# Side-chain changes in a nanobody against a Pseudomonas DUF7661 protein

The target is a DUF7661 domain-containing protein from Pseudomonas, or one domain of it: MMIYDVFGKLLGVRKAGEHWQVFRVDTGEGKHSRMHEVVIPDFVTEGEIAAWLDDIYHESARGPHREVKRLQ

The starting binder is a nanobody of 124 residues: QVQLQESGGGLVQPGSSLRLSCAASGFSFEYRYMHWVRQAPGKGPEWVSSIGAKGRFINYATSVKGRFSISRDNPSKTLYLQMNSLRPEDSAVYYCARDKYRSGSEDLEYLEYRGQGTQVTVSS

Here is the predicted structure of the unmutated complex.
Amino acid sequence: MMIYDVFGKLLGVRKAGEHWQVFRVDTGEGKHSRMHEVVIPDFVTEGEIAAWLDDIYHESARGPHREVKRLQ
Amino acid sequence: QVQLQESGGGLVQPGSSLRLSCAASGFSFEYRYMHWVRQAPGKGPEWVSSIGAKGRFINYATSVKGRFSISRDNPSKTLYLQMNSLRPEDSAVYYCARDKYRSGSEDLEYLEYRGQGTQVTVSS
Repeated sequence: MMIYDVFGKLLGVRKAGEHWQVFRVDTGEGKHSRMHEVVIPDFVTEGEIAAWLDDIYHESARGPHREVKRLQ
Repeated sequence: QVQLQESGGGLVQPGSSLRLSCAASGFSFEYRYMHWVRQAPGKGPEWVSSIGAKGRFINYATSVKGRFSISRDNPSKTLYLQMNSLRPEDSAVYYCARDKYRSGSEDLEYLEYRGQGTQVTVSS
């Protein structure tokens, strides 16, 4: 599962078949919950996901959190 | 209060072009995915196109791809749809829509379209 720092929050993304699934990731022992309200379009490539998340969440970009970063 | 006001429709012949506009107010337009939805008489609504908040991640329904072009101007809070090579099958009321959630979904459940719409009629 890919992990992104989204303006100070951790989101996980994985591909299930031809679709993307998005998770909120707890910093604990890898607990995560599905975020059904966040739908990454199928045409968005793995390399584009960070930019897509940046666009969707950009209004949260304040202080030291200036952009979305892939952590793994 | 969210307001979406569509304009630019009309009665045209097949092969013509039209440019639709949508004036938005009452929300942070520059942070929202925006969409066009159309509804022909006696039919359910159909998603047409989407554009991301910064003008990227653009997508089209297969029926309009290559003929329609979506764009936006965030300073003026305006969404556009350039419609070229119009066909009788494009006749519908066109609505602009705000994405309800943080998504770029084509699913109508994720879309809010509250304007009056603008009528496009393509007649031979």

Residues are numbered sequentially along each chain, not by an antibody scheme. All structures and outcomes here are computed predictions about the interface, not measurements.

The site on the target has a loop portion, including Glu37, Val38, Val39, Phe43 and Val44, and a helical portion from Glu48 to Ser60. It mixes hydrophobic side chains, such as Phe43, Trp52 and Ile56, with acidic ones, notably Asp54, Asp55 and Glu59. Of the nanobody's three binding loops, CDR1 meets the helical portion, CDR2 spans target Phe43 to His58, and CDR3 runs along target Val39 and reaches Glu59. Each variant is compared with the parent sequence, the best design up to that point.

1. Phe57Met on the binder: predicted binding is down against the parent sequence. In CDR2, Phe57 rests against target Phe43, Val44, Glu48, Ala51, Trp52 and Asp55, whereas the methionine variant cannot be placed reliably. A flexible chain probably fills this partly aromatic patch less well than a flat ring.

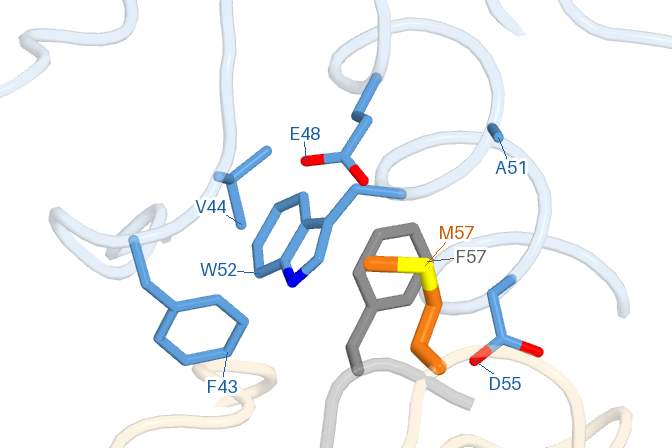
Phe57Met is shown with the old side chain in gray, the new in orange, and target Phe43, Trp52 and their neighbors in blue. Throughout, dashed lines are the polar contacts of just the one model drawn; only those that persist from model to model count as bonds in the text.

2. With Gly52Ser, the modelled complex seems far more tightly bound. The CDR2 glycine has no lasting contact, but serine hydrogen-bonds to target Asp55. The backbones of binder Ala53 and Lys54 also gain bonds to Asp55, and binder Arg56 gains one to the backbone of target Ala51. The small hydroxyl appears to organize the loop around the carboxylate. This variant becomes the parent sequence.

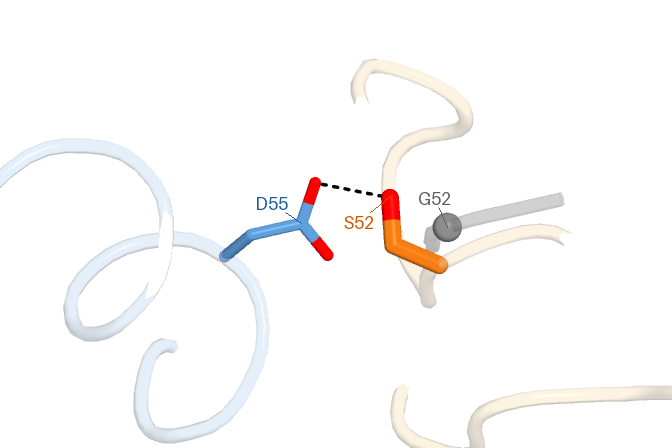
Gly52Ser is shown beside target Asp55.

3. Lys54Gln + Gly104Met is expected to impair binding severely. In the parent, binder Lys54 forms a salt bridge with target Asp54, and binder Gly104 pairs backbone to backbone with target Val39. The variant has no dependable binding geometry. Lost charge or a crowded backbone pairing could be responsible, but the two are not separated.

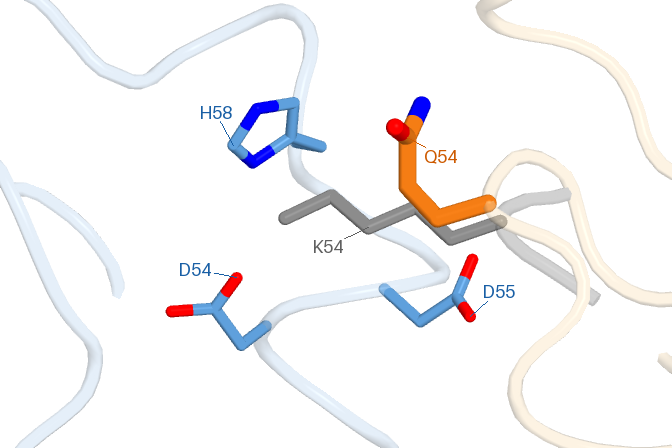
Lys54Gln is shown with target Asp54, Asp55 and His58.

4. In this binder, Asn59Lys + Arg102Ile greatly reduces predicted binding. Binder Asn59 lies against target Phe43. Arg102, in CDR3, bonds to the target backbone at Glu37, Val39 and Ile56, touches Tyr57 and pairs with the charge of Glu59. The variant's placement is uncertain, and either mutation could account for the loss.

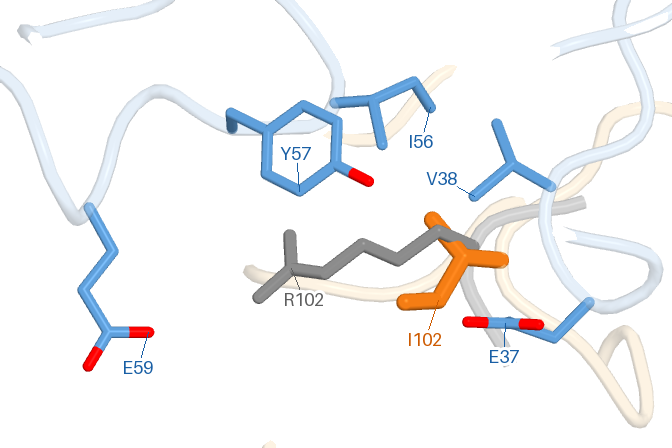
Arg102Ile is shown with target Glu37, Val38, Ile56, Tyr57 and Glu59.

5. Lys54Arg on the binder leaves computed binding about level. Arginine keeps the salt bridge to target Asp54, the backbone bond to Asp55 and the packing against Asp55 and His58. Either positive side chain seems to suit this acidic spot, and the parent keeps lysine.

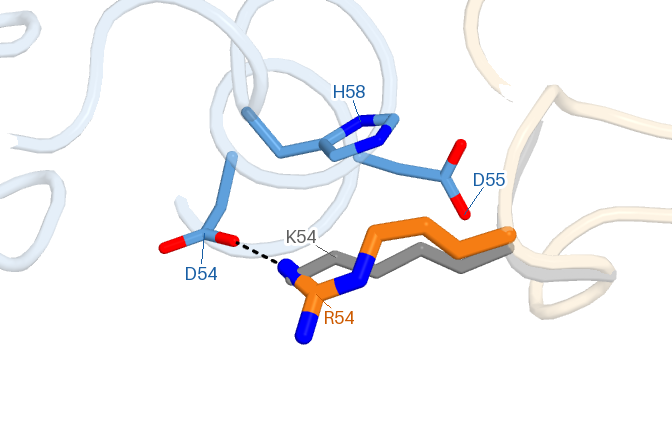
Lys54Arg is shown with target Asp54, Asp55 and His58.

6. With Ser52Lys, the modelled complex seems far more loosely bound. The serine that bonds to target Asp55 is gone, and no reliable arrangement emerges. Lysine could in principle pair with aspartate, so the result suggests there is too little room for a long side chain.

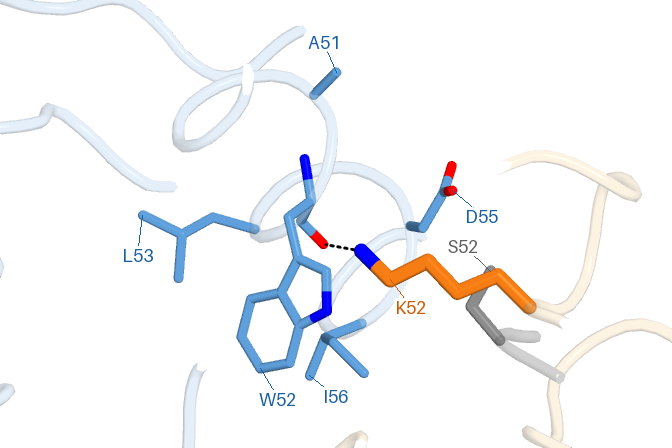
Ser52Lys is shown with target Ala51, Trp52, Leu53, Asp55 and Ile56.

7. Tyr33Ile + Ser103Trp is predicted to impair binding sharply. Tyr33, in CDR1, hydrogen-bonds to target Trp52 and packs against it and Ile56, while Ser103, in CDR3, touches target Val39. Isoleucine lacks the hydroxyl and tryptophan adds much bulk, but the variant's contacts are unresolved and neither mutation can be singled out.

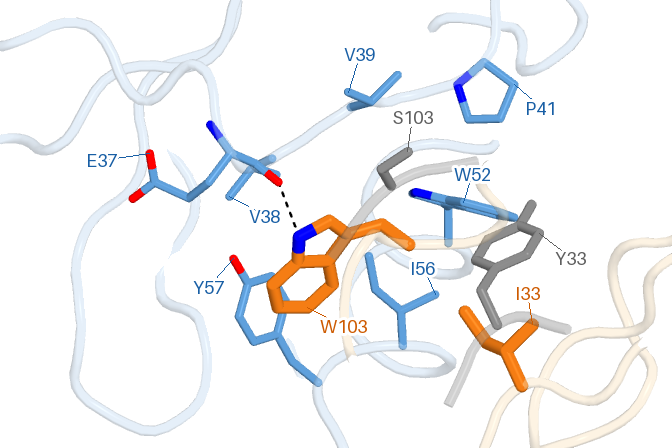
Tyr33Ile and Ser103Trp are shown with target residues including Val39, Trp52 and Ile56.

8. In this binder, Arg102Pro reduces predicted binding. Proline lies against target Ile56 and Tyr57 but makes none of arginine's hydrogen bonds, nor its salt bridge to Glu59. With neither a charge nor a backbone NH, it seems to do only the nonpolar part of the job.

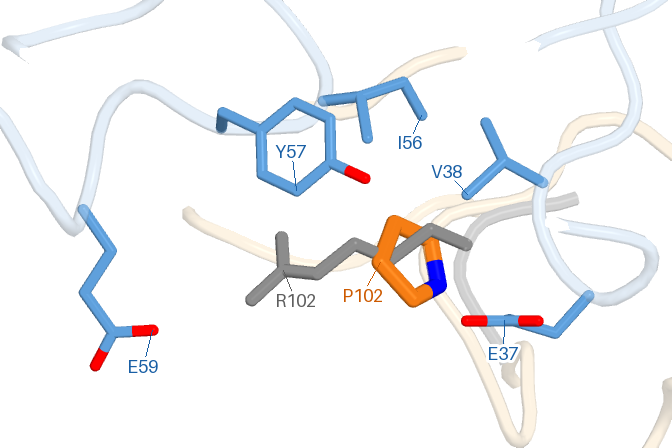
Arg102Pro is shown with target Glu37, Val38, Ile56, Tyr57 and Glu59.

9. Phe57Thr on the binder: computed binding is far below that of the parent sequence. The ring spanning target Phe43 and Trp52 is removed, and the nanobody has no settled position. Small, polar threonine probably covers the patch even less well than methionine.

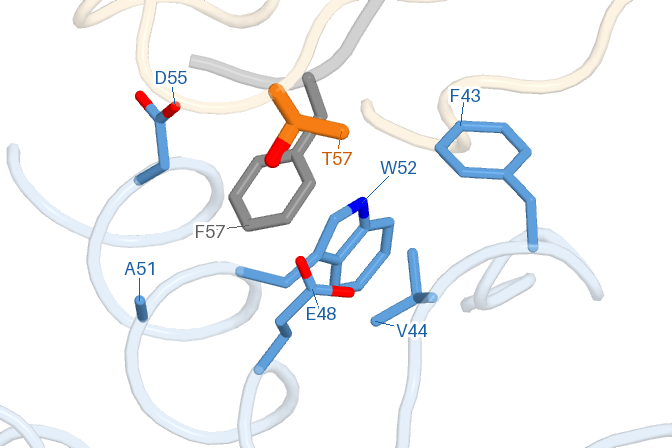
Phe57Thr is shown with target residues including Phe43, Val44 and Trp52.

10. With Phe57Tyr + Ser103Thr, the predicted complex seems much looser. Tyrosine adds a hydroxyl to the ring facing target Phe43 and Trp52, and threonine adds a methyl group to the residue beside target Val39. No trustworthy geometry results. At least one site may fit too closely for a small addition, though which is unclear.

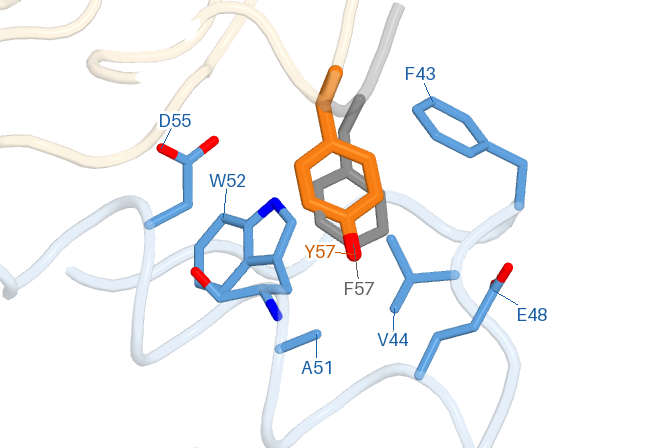
Phe57Tyr is shown with target residues including Phe43, Glu48 and Trp52.

11. Ile58Thr probably makes no difference to binding, by prediction. Both side chains at this CDR2 position only graze target Phe43, so the change in polarity has little to act on. The parent keeps isoleucine.

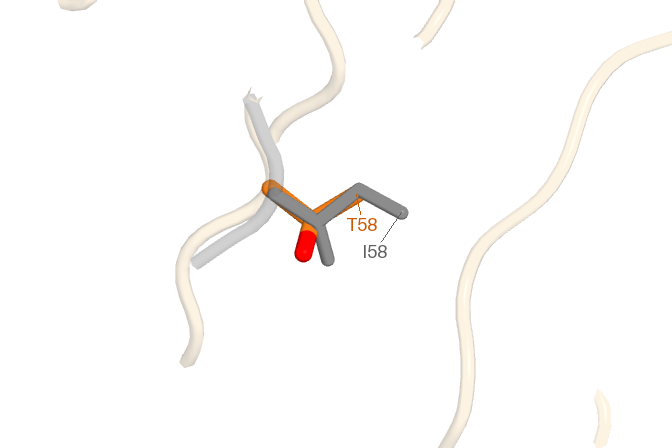
Ile58Thr is shown with no target residue near enough to draw.

12. In this binder, Asp99Asn boosts predicted binding. Neither residue at this CDR3 position holds a steady contact with the target. However, binder Tyr101 trades packing against target Glu37 for a hydrogen bond to Glu59, and binder Arg56 comes to rest against target Asp54. Removing a negative charge may ease the approach to an acidic surface or let the loop shift. This variant becomes the parent sequence.

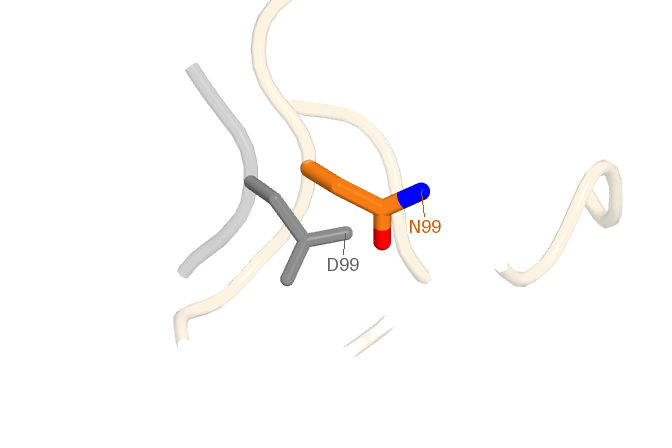
Asp99Asn is shown with no target residue near enough to draw.

13. Ser52His on the binder sends predicted binding far down. A ring replaces the hydroxyl that bonds to target Asp55, and the complex cannot be modelled with confidence. Histidine can form hydrogen bonds too, so size is again the likely obstacle.

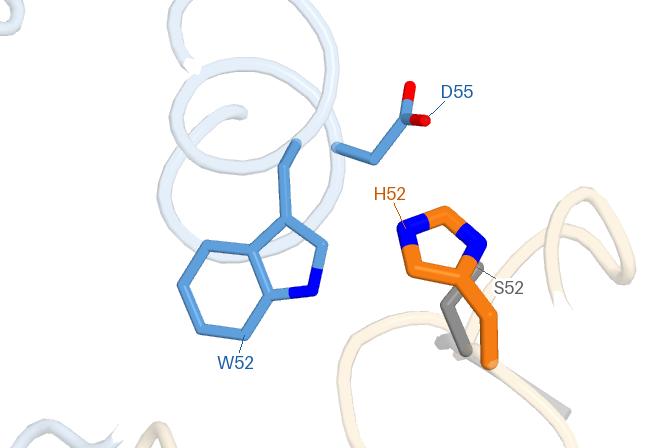
Ser52His is shown with target Trp52 and Asp55.

14. With Asn59Phe, the modelled complex seems much more loosely bound. Asparagine sits against target Phe43, and an aromatic partner might look attractive there, yet the variant finds no reliable fit. The larger ring may crowd a surface already occupied by binder Phe57.

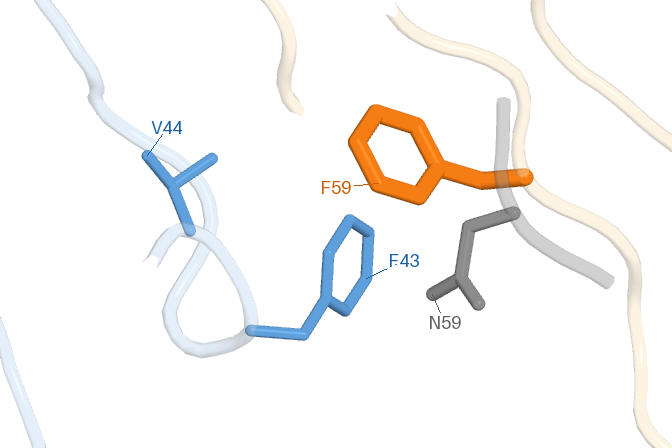
Asn59Phe is shown with target Phe43 and Val44.

15. Arg102Glu is expected to impair binding greatly. Glutamate touches target Ile56 and Tyr57 but loses the hydrogen bonds to Val39 and Ile56 and the salt bridge to Glu59. Binder Tyr101 also loses its bond to target Glu59. Repulsion between the carboxylates may explain why the cost is larger than that of neutral proline in the earlier parent.

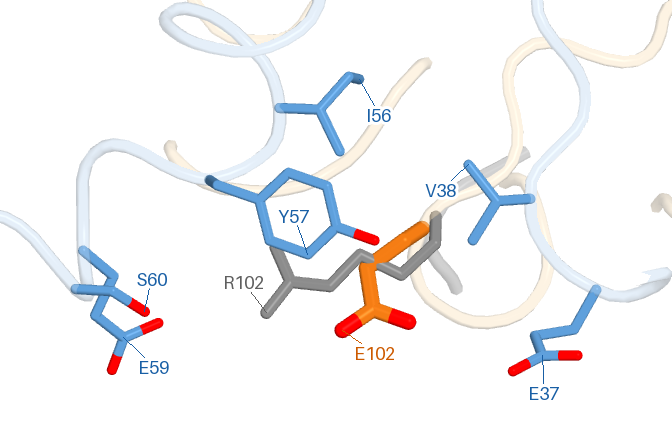
Arg102Glu is shown with target residues including Ile56, Tyr57 and Glu59.

16. In this binder, Ser52Tyr + Asn59Lys sharply reduces computed binding. The compact residues facing target Asp55 and Phe43 both grow, and the new contacts cannot be established. The result agrees with the other bulky replacements of binder Ser52, although Asn59Lys may contribute.

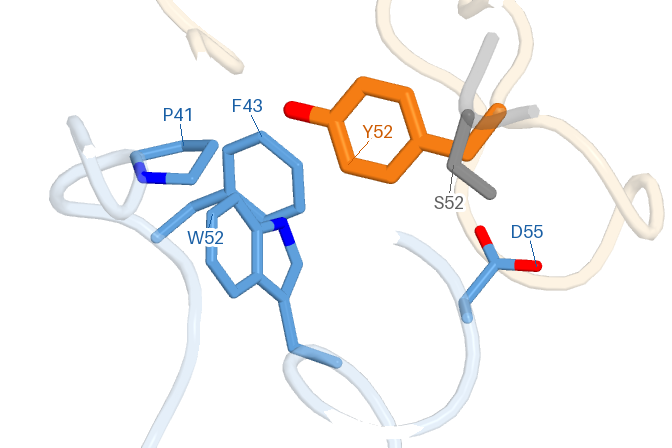
Ser52Tyr is shown with target Pro41, Phe43, Trp52 and Asp55.

17. Tyr31Leu + Ile58Thr on the binder: predicted binding is up against the parent sequence. Leucine, in CDR1, lies against target Glu59 as tyrosine does, and threonine just brushes target Phe43. Binder Arg56 loses its bond to target Ala51, its packing against Asp54 and its salt bridge to Asp55, so the contacts do not explain the gain. Ile58Thr alone is neutral in an earlier parent, which points tentatively to leucine. Both mutations are carried forward.

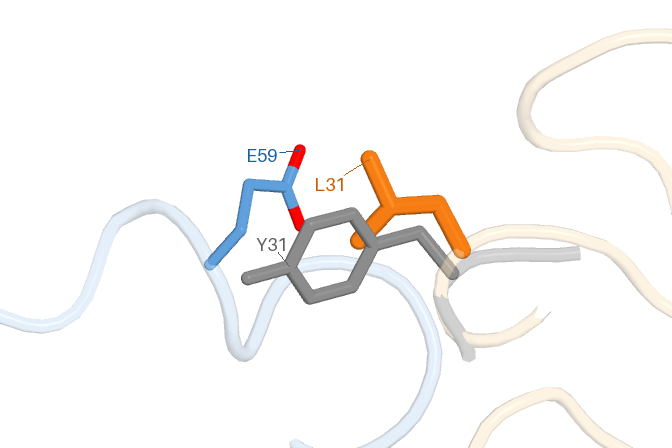
Tyr31Leu is shown beside target Glu59.

18. With Lys54Arg, the modelled complex seems about as tightly bound as before. Arginine preserves the backbone bond to target Asp55 and the packing against Asp55 and His58. Binder Arg56 loses a salt bridge to target Asp54 at no evident cost, and the parent keeps lysine.

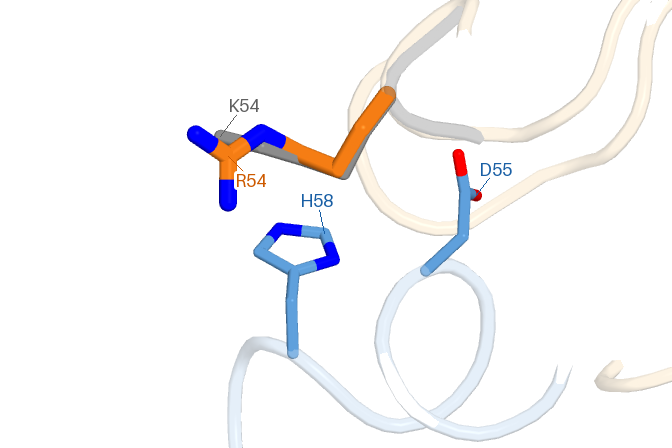
Lys54Arg is shown with target Asp55 and His58.

The best design carries Tyr31Leu + Gly52Ser + Ile58Thr + Asp99Asn. Its interface is modelled with confidence, and it is predicted to bind far better than the starting nanobody.

Its sequence is: QVQLQESGGGLVQPGSSLRLSCAASGFSFELRYMHWVRQAPGKGPEWVSSISAKGRFTNYATSVKGRFSISRDNPSKTLYLQMNSLRPEDSAVYYCARNKYRSGSEDLEYLEYRGQGTQVTVSS

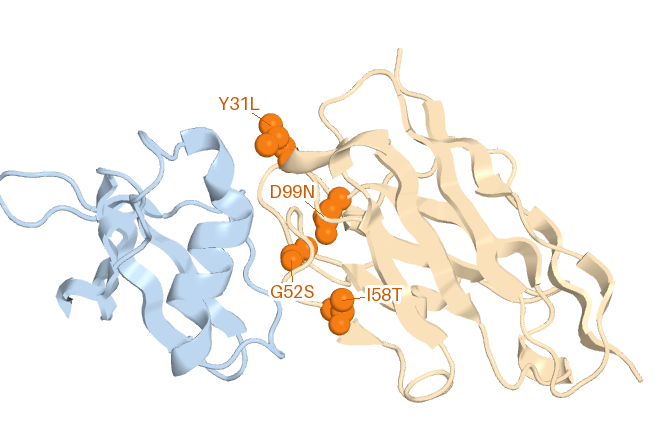
The final complex is shown with the target in pale blue, the binder in pale orange and the side chains that differ from the start as orange spheres.

The predictions favor a binder whose CDR2 gathers hydrogen bonds around target Asp55, with a small serine at binder position 52, and lays phenylalanine at position 57 across target Phe43 and Trp52. Binder position 54 accepts lysine or arginine, and position 59 does best with its compact asparagine. In CDR3, they favor arginine at 102, paired with target Glu59, and neutral asparagine over aspartate at 99. Binder Tyr33 against target Trp52, and binder Ser103 and Gly104 along target Val39, seem worth keeping, although they are changed only in pairs of mutations. Leucine at binder position 31 is favored alongside threonine at the tolerant position 58. The changes to avoid in the binder are bulk at 52 or 59, loss of the ring at 57, and loss or, above all, reversal of the positive charge at 102.